# Fitting a nanobody to 7,8-dihydroneopterin aldolase

How does a binder grip a surface that is both charged and greasy? This site on 7,8-dihydroneopterin aldolase from Brockia lithotrophica mixes glutamates and arginines with small hydrophobic residues along its helices, beside a proline-rich tail. Covering the nonpolar patches risks stripping water from charges that then need partners.

Every structure and binding outcome here is a computer prediction, not a measurement.

The target: MDGRLDRFSGPGEGDAILLRGLLFYAHHGVRSEERVLGQRFRVDVELFLSLREAGKSDRLRDTLDYGEVYAVIAEVVERTQARLLEKIADTIALSVLRRFPKVEGLVVVLEKLSPPIPGAMESVGVRIVRTRQDFASELADSAASALPVAPSGDEIVPSEPLGRS

The starting nanobody: QVQLVETGGGLVQAGGSLRLSCVASGGNFLLVEMGWFRQAPGKERDFVAGIKLVLEDIYYQDSVKGRFTISRDNAKNTVYLQMNSLKPEDTAVYYCKAGYYSLGGGIQRHDVWGRGTLVTVSS

Folding the sequences together gives this model.
Amino acid sequence: MDGRLDRFSGPGEGDAILLRGLLFYAHHGVRSEERVLGQRFRVDVELFLSLREAGKSDRLRDTLDYGEVYAVIAEVVERTQARLLEKIADTIALSVLRRFPKVEGLVVVLEKLSPPIPGAMESVGVRIVRTRQDFASELADSAASALPVAPSGDEIVPSEPLGRS
Amino acid sequence: QVQLVETGGGLVQAGGSLRLSCVASGGNFLLVEMGWFRQAPGKERDFVAGIKLVLEDIYYQDSVKGRFTISRDNAKNTVYLQMNSLKPEDTAVYYCKAGYYSLGGGIQRHDVWGRGTLVTVSS
């Protein structure tokens, strides 16, 4: 099985955890006004994992802590700067899969709420579907890859305090 | 409230090695960044090395590249700085700094500093 969320065989769809309507202010984009002034972004995620054990046990350790998932997403969206929505959405997906081993796959919807496009519209965005197989090499490296990696391109400068006031 | 404790400092001869540890503890939290800074007498606090724990990016100041290695132990909420080929210029108080999200009540991002550990490199 390839873990695709639109699976045609079997049960049709599995259990999921939903985080909807997460709002952030960030500076992603290719145009200078986007990168300098920023705008609001909306994130929605569906996290596919079995909820059977948590439903029986009533134990937090048998499911995901929604606060931790929020924190991972917030760190990616607010503490990086990329050119393409596809890059940020992919980074959200990879970061969630790395941090939460129980997650089998996810859907990420990422939208700009003030795109620099003349005309009436609510938003512009991307929707991606990812499984662990989509990131097999990245996930295999995580525990052994404490090797130094120089940042490239639109990096956040590490010399500033690790947080922003 | 999260607290950071640095250990592993001490006196070492030039060319030697030390391993610093920074352990985070206190409450319900998620670490998202950890960094090492140093302050030599009479100088400002300078960035040495850092790790973004969610993105798994690692950064080094140019003067320590190839000699220092930052690493993590997820089970212990601990970040290490392996310092090899030490020079007298590396003498400083080394501070750990962390970014984290508190997970009780509202989810908020915070920064915290450790108390520091002295590293002295003698010639």
């Amino acid at each position: 099985m390839d873990g695709r969320l639109d699976r045609f065989s079997g049960p049709g769809e599995g259990d999921a955890i939903l985080l909807r309507g997460l709002l952030f202010y960030a500076h992603h984009g290719v145009r200078s006004e986007e990168r300098v002034l920023g705008q609001r972004f909306r994130v929605d995620v569906e996290l596919f994992l079995s909820l059977r054990e948590a439903g029986k046990s009533d134990r937090l350790r048998d499911t995901l802590d929604y606060g931790e998932v929020y924190a991972v997403i917030a760190e990616v969206v607010e503490r990086t700067q990329a050119r393409l929505l596809e890059k940020i959405a992919d980074t959200i997906a990879l970061s969630v899969l790395r941090r939460f081993p129980k997650v089998e796959g996810l859907v990420v919807v990422l939208e700009k709420l003030s795109p620099p496009i003349p005309g009436a519209m609510e938003s512009v965005g991307v929707r991606i579907v990812r499984t662990r197989q989509d990131f097999a090499s990245e996930l295999a490296d995580s525990a052994a890859s404490a090797l130094p990696v120089a940042p490239s391109g639109d990096e956040i400068v590490p010399s500033e305090p690790l947080g922003r006031s | 409230q999260v607290q950071l404790v640095e250990t592993g400092g001490g006196l070492v001869q030039a060319g030697g090695s030390l391993r610093l540890s920074c352990v985070a503890s206190g409450g319900n939290f998620l670490l998202v960044e950890m960094g090492w800074f140093r302050q030599a007498p009479g100088k400002e606090r300078d960035f040495v090395a850092g790790i973004k724990l969610v993105l798994e990016d690692i950064y080094y100041q140019d003067s320590v590249k190839g000699r220092f290695t930052i690493s993590r132990d997820n089970a212990k909420n601990t970040v290490y700085l392996q310092m090899n080929s030490l020079k007298p210029e590396d003498t400083a108080v080394y501070y750990c700094k962390a970014g984290y999200y508190s997970l009780g009540g509202g989810i908020q991002r915070h920064d915290v500093w450790g108390r520091g550990t002295l590293v002295t490199v003698s010639s």

Numbering runs sequentially along each chain and follows no antibody scheme. Each round applies swaps to the parent, the best nanobody so far. Target residues are labeled as such, and all others are the binder's.

## Round 1: D57E

D57, in the CDR2 loop, has no lasting contact with the target. With D57E in place, the binder is predicted to outperform the parent, so the swap stays. E57 finds no steady partner either, and Y59 loses target P151. The contacts don't explain the gain.

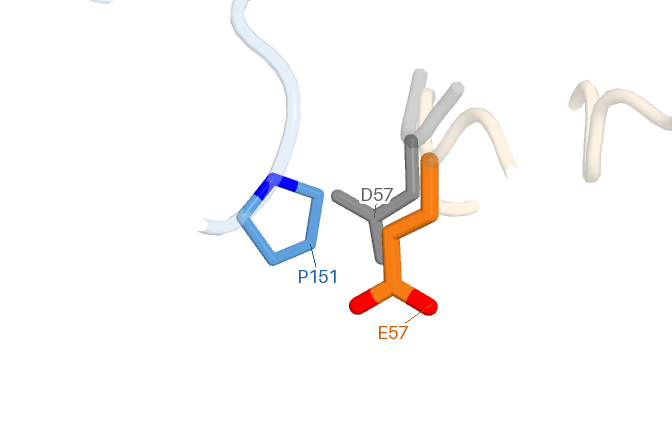
D57E near target P151, with the old side chain gray, the new one orange and target residues blue. These views use one predicted model apiece and draw its polar contacts as dashes; the text counts only contacts that most of the models share.

## Round 2: L53K and K97E

L53 grazes target R99, while K97 in CDR3 hydrogen-bonds to the backbone of target L162. The computed verdict is reduced binding. K53 holds nothing, E97 rests against target G163, and the binder shifts, breaking Y101's hydrogen bonds to target E75. Those lost bonds may account for the decline.

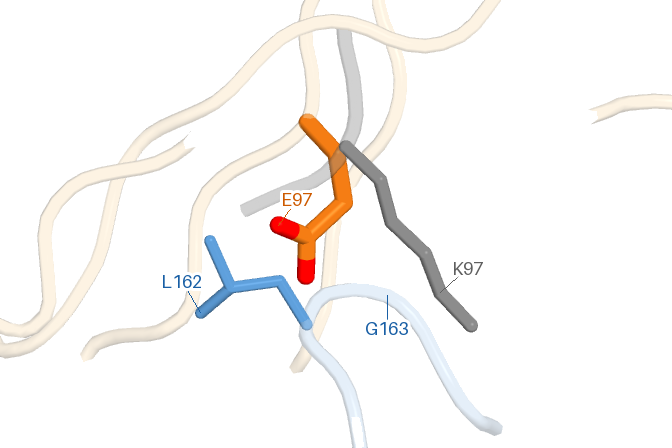
K97E with target L162 and G163.

## Round 3: V32Y and R109K

V32 in CDR1 leans on target E75. R109 in CDR3 forms a salt bridge with that glutamate and lies against target R79 despite their like charges. When these swaps are modeled, the complex is greatly destabilized. No reliable pose emerges. Tyrosine may crowd the glutamate, or lysine may poorly replace arginine's broad, flat tip.

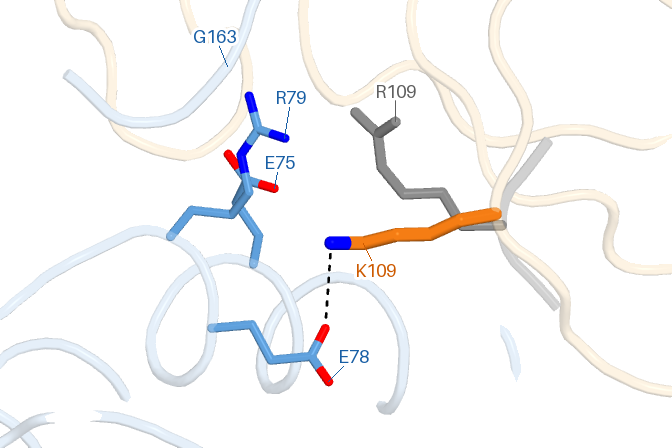
R109K with target E75, E78, R79 and G163.

## Round 4: L31F and L103D

L31 hydrogen-bonds through its backbone to target R99, and L103 in CDR3 covers target G67 and E68. With both swaps present, predicted binding appears sharply diminished. The binder's placement becomes uncertain. Aspartate could repel target E68, though phenylalanine's bulk might also contribute.

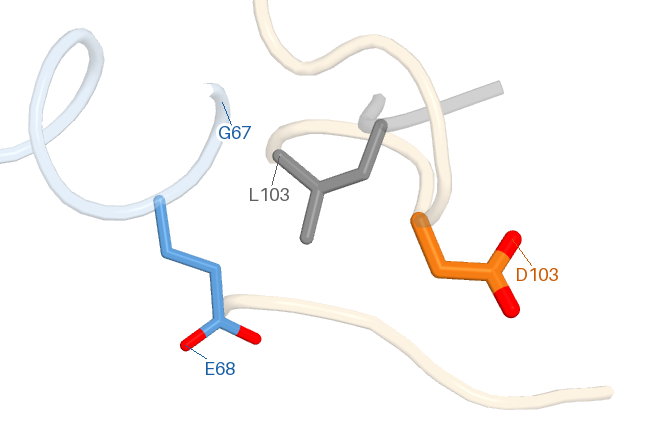
L103D with target G67 and E68.

## Round 5: V54H and R109D

V54 in CDR2 touches target E75, the salt-bridge partner of R109. In silico, this pair should lower affinity substantially. There is no trustworthy pose to inspect, but the charge reversal plausibly turns attraction into repulsion, and histidine may fit badly where valine sits.

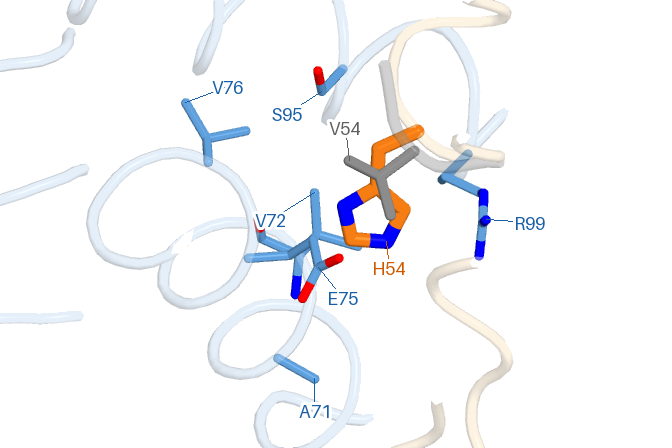
V54H laid onto the parent's pose, with target A71, V72, E75, V76, S95 and R99.

## Round 6: I58L and I107H

I58 in CDR2 brushes target L147, P148 and P151, while I107 in CDR3 sits on target G67 and Y70. The predicted effect on binding is strongly unfavorable. L58 has no steady contact, H107 keeps only target Y70, and Y101 loses its bond to target E75's backbone. Polar histidine may cover this patch less well than isoleucine.

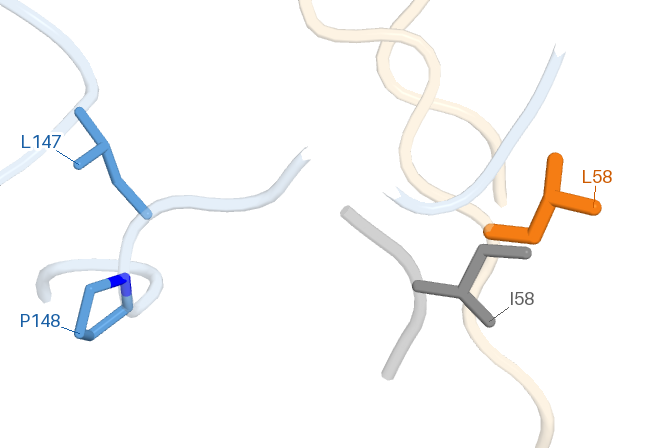
I58L with target L147 and P148.

## Round 7: Y101I and I107V

Y101 in CDR3 lies across target A71, A74 and E75, hydrogen-bonding to that glutamate's side chain and backbone. I107 covers target G67 and Y70. With these swaps, the binder is expected to fall far short of the parent. It finds no convincing pose. Isoleucine cannot make tyrosine's hydrogen bonds, a likely cost, and valine shortens the reach at 107.

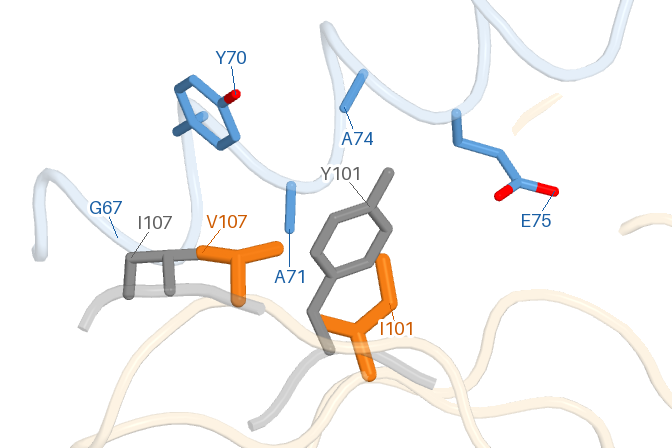
Y101I and I107V with target G67, Y70, A71, A74 and E75.

## Round 8: N28S and V32A

Within CDR1, N28 has no regular target partner and V32 touches target E75. The computed verdict is improved binding, and both swaps carry forward. S28 stays free, while A32 still reaches the glutamate. A smaller side chain may ease crowding there, but either swap could be responsible.

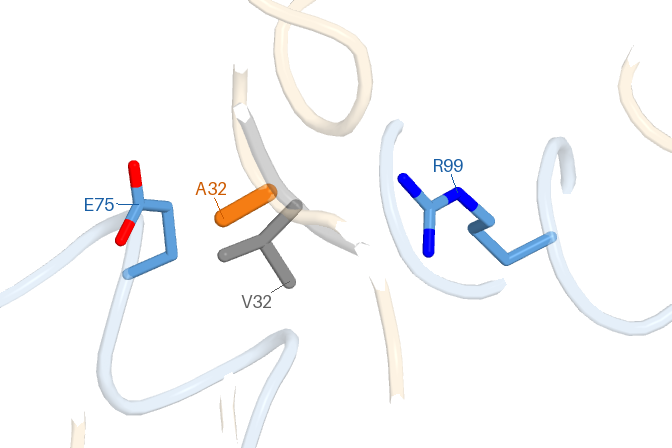
V32A with target E75 and R99.

## Round 9: K52T and Y101R

K52 in CDR2 makes no persistent contact, while Y101 still holds target A71, A74 and E75. Modeling the pair leaves the complex much less stable. The pose is unresolved. Arginine might seem a natural partner for glutamate, but it probably cannot reproduce the fit of tyrosine's ring and hydroxyl. The share due to K52T is unknown.

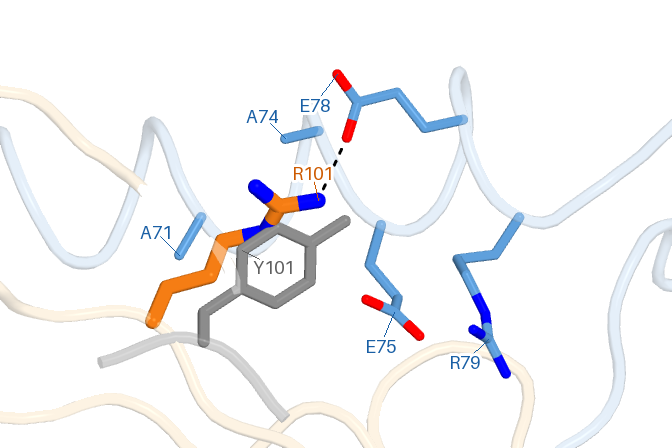
Y101R with target A71, A74, E75, E78 and R79.

## Round 10: L30F and G106P

L30 in CDR1 nestles against target E68, A71 and R99, and G106 in CDR3 has no steady contact. In the presence of these swaps, predicted binding appears enhanced, and both join the parent. F30 adds target V72 as the pose shifts, while Y101 stops packing against target E75 but keeps its hydrogen bonds. The larger nonpolar ring may fill the patch better, and proline may stiffen CDR3.

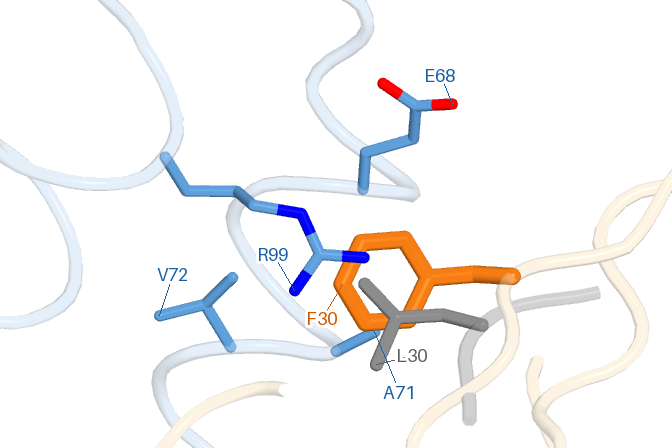
L30F with target E68, A71, V72 and R99.

## Round 11: H110G

H110 in CDR3 has no stable hold on the target. In silico, H110G should leave affinity about the same, so the parent stays. G110 is equally unengaged. The binder shifts, gaining contacts with target R79 and V157 but losing F37's with target L162, changes that may offset each other.

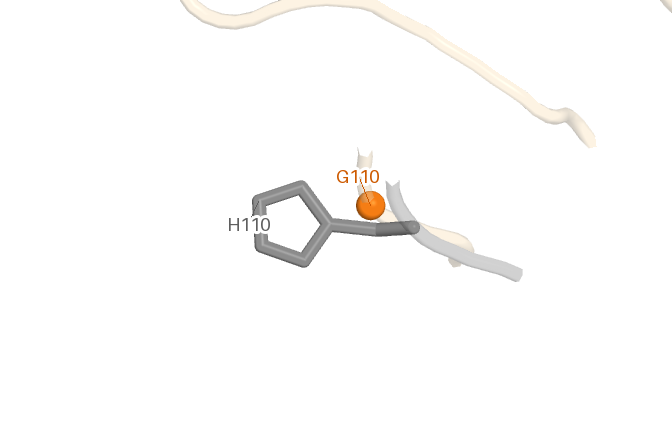
H110G, with no target residue near enough to draw.

## Round 12: G35W and K52V

G35 in CDR1 skims target L162, and K52 now rests on target P158. The predicted effect is unfavorable. In a shifted pose, W35 covers both of those tail residues, V52 loses contact, and V54's backbone bonds to target S95. The added contacts don't explain the decline, though tryptophan may be awkward to accommodate.

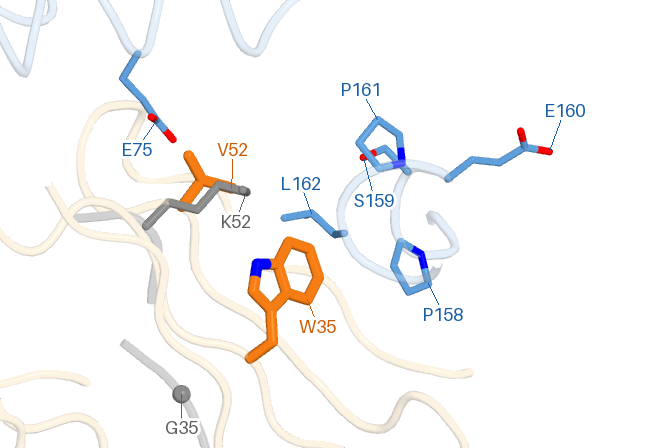
K52V and G35W with target E75 and P158 through L162.

## Round 13: E33H and Y101V

E33 in CDR1 sits near the like-charged target E75 and bonds to target L162's backbone. Y101 covers target A71 and A74 and bonds to target E75. With both swaps in place, the binder is predicted to trail the parent badly.

H33 hydrogen-bonds to target E75 and R79, and V101 settles on target Y70 and A71. As the binder moves, R109's salt bridge switches from target E75 to E78. The new bonds apparently cannot replace the original network.

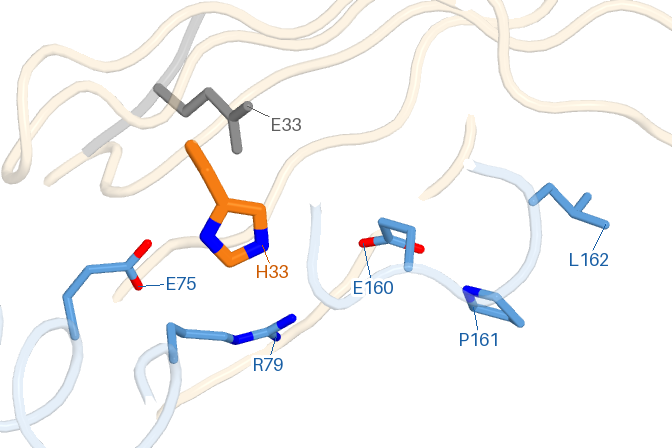
E33H with target E75, R79, E160, P161 and L162.

## Round 14: F30Y and Y59R

F30 covers target E68, A71, V72 and R99, while Y59 in CDR2 meets target P161. The computed verdict is weaker binding. Y30 trades packing against target R99 for a hydrogen bond. R59 touches target V157 and bonds to the backbone of target P158 and S159, and the shifted binder loses F37's contact with target L162. These polar bonds may not repay the cost of shedding water.

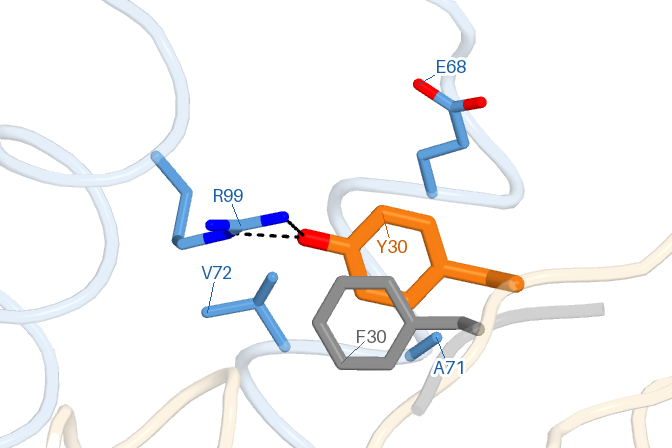
F30Y with target E68, A71, V72 and R99.

## Round 15: A32R

A32 tucks against target E75. When A32R is modeled, the complex is severely destabilized. R32 gains a salt bridge to that glutamate but approaches the positive target R79. The pose shifts, and Y101 loses target A74 and its bond to target E75's backbone. Taken with the tyrosine and alanine results, this suggests position 32 has little room.

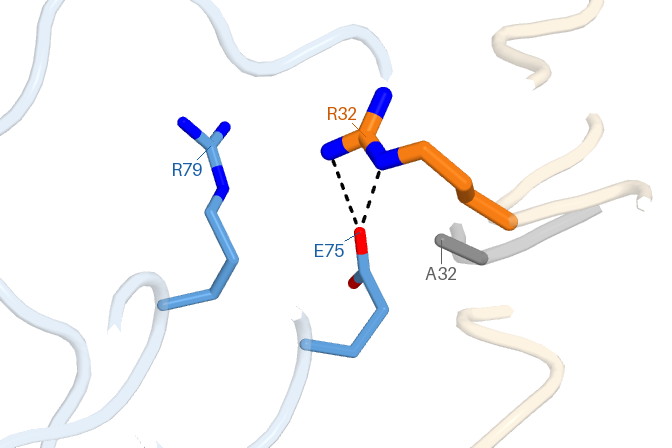
A32R with target E75 and R79.

## Round 16: I58F and Y59V

I58 lightly touches target A146, L147 and P148, and Y59 rests on target P161. With the pair present, predicted binding appears essentially unaffected, and neither is kept. F58 has no lasting contact, while V59 meets target V157 in a shifted pose. The tail may offer interchangeable nonpolar footholds.

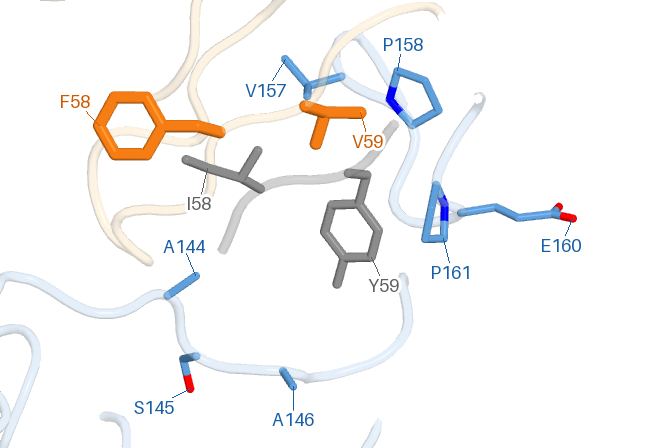
Y59V and I58F with target A144, S145, A146, V157, P158, E160 and P161.

## Round 17: K52R

K52 lies against target P158. In silico, K52R should scarcely alter affinity, so the parent stands. R52 bonds to the backbone of target R79, and E33 forms a salt bridge with that arginine. Y101 loses its bond to target E75's backbone, perhaps canceling the gains.

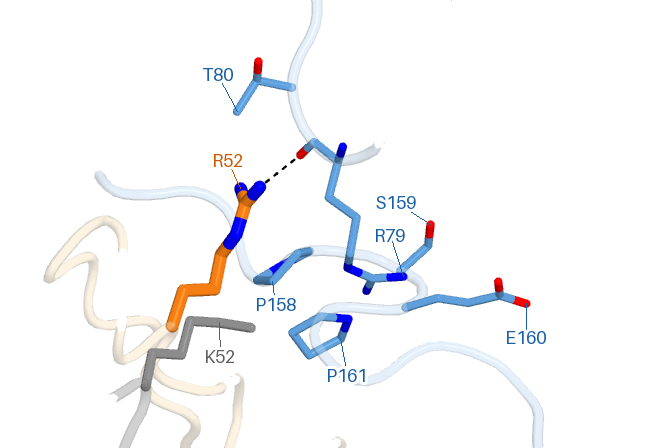
K52R with target R79, T80 and P158 through P161.

## Round 18: L55W

L55 in CDR2 presses against target T80. The predicted effect of L55W is highly unfavorable. No dependable pose remains, and the likeliest reading is that tryptophan is too big for the space leucine occupies.

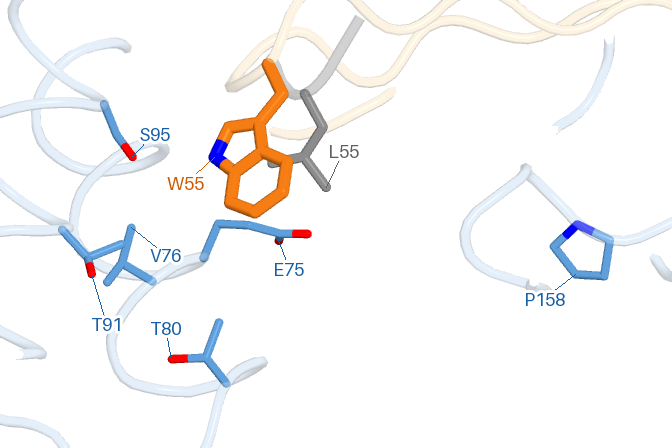
L55W with target E75, V76, T80, T91, S95 and P158.

## What this target wants

The best design comes from round 10 and carries N28S, L30F, V32A, D57E and G106P. It is predicted to bind far better than the start, with a confidently modeled interface.

Its sequence: QVQLVETGGGLVQAGGSLRLSCVASGGSFFLAEMGWFRQAPGKERDFVAGIKLVLEEIYYQDSVKGRFTISRDNAKNTVYLQMNSLKPEDTAVYYCKAGYYSLGGPIQRHDVWGRGTLVTVSS

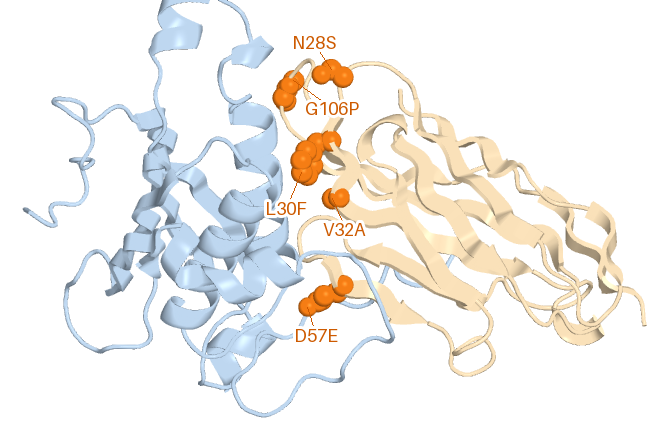
The final complex, with the target pale blue, the binder pale orange and the changed side chains as orange spheres.

The predictions favor a binder organized around target E75, with tyrosine at 101 to hydrogen-bond to it, arginine at 109 for a salt bridge, and a small residue at 32 beside it. Around that center they favor nonpolar packing: phenylalanine at 30, valine at 54, leucine at 55 and 103, and isoleucine at 107. Most of these preferences come from paired swaps, so individual roles remain inferences. Lysine at 97 holds the tail's backbone, while positions 52, 58, 59 and 110 tolerate some changes.

The clearest things to avoid are arginine at 32 and tryptophan at 55, each predicted to be very costly alone. Designs that replace Y101 or R109, or put an acid at 97 or 103, also fare worse. In these models, an extra contact seldom helps if it disturbs the hydrogen bonds to target E75.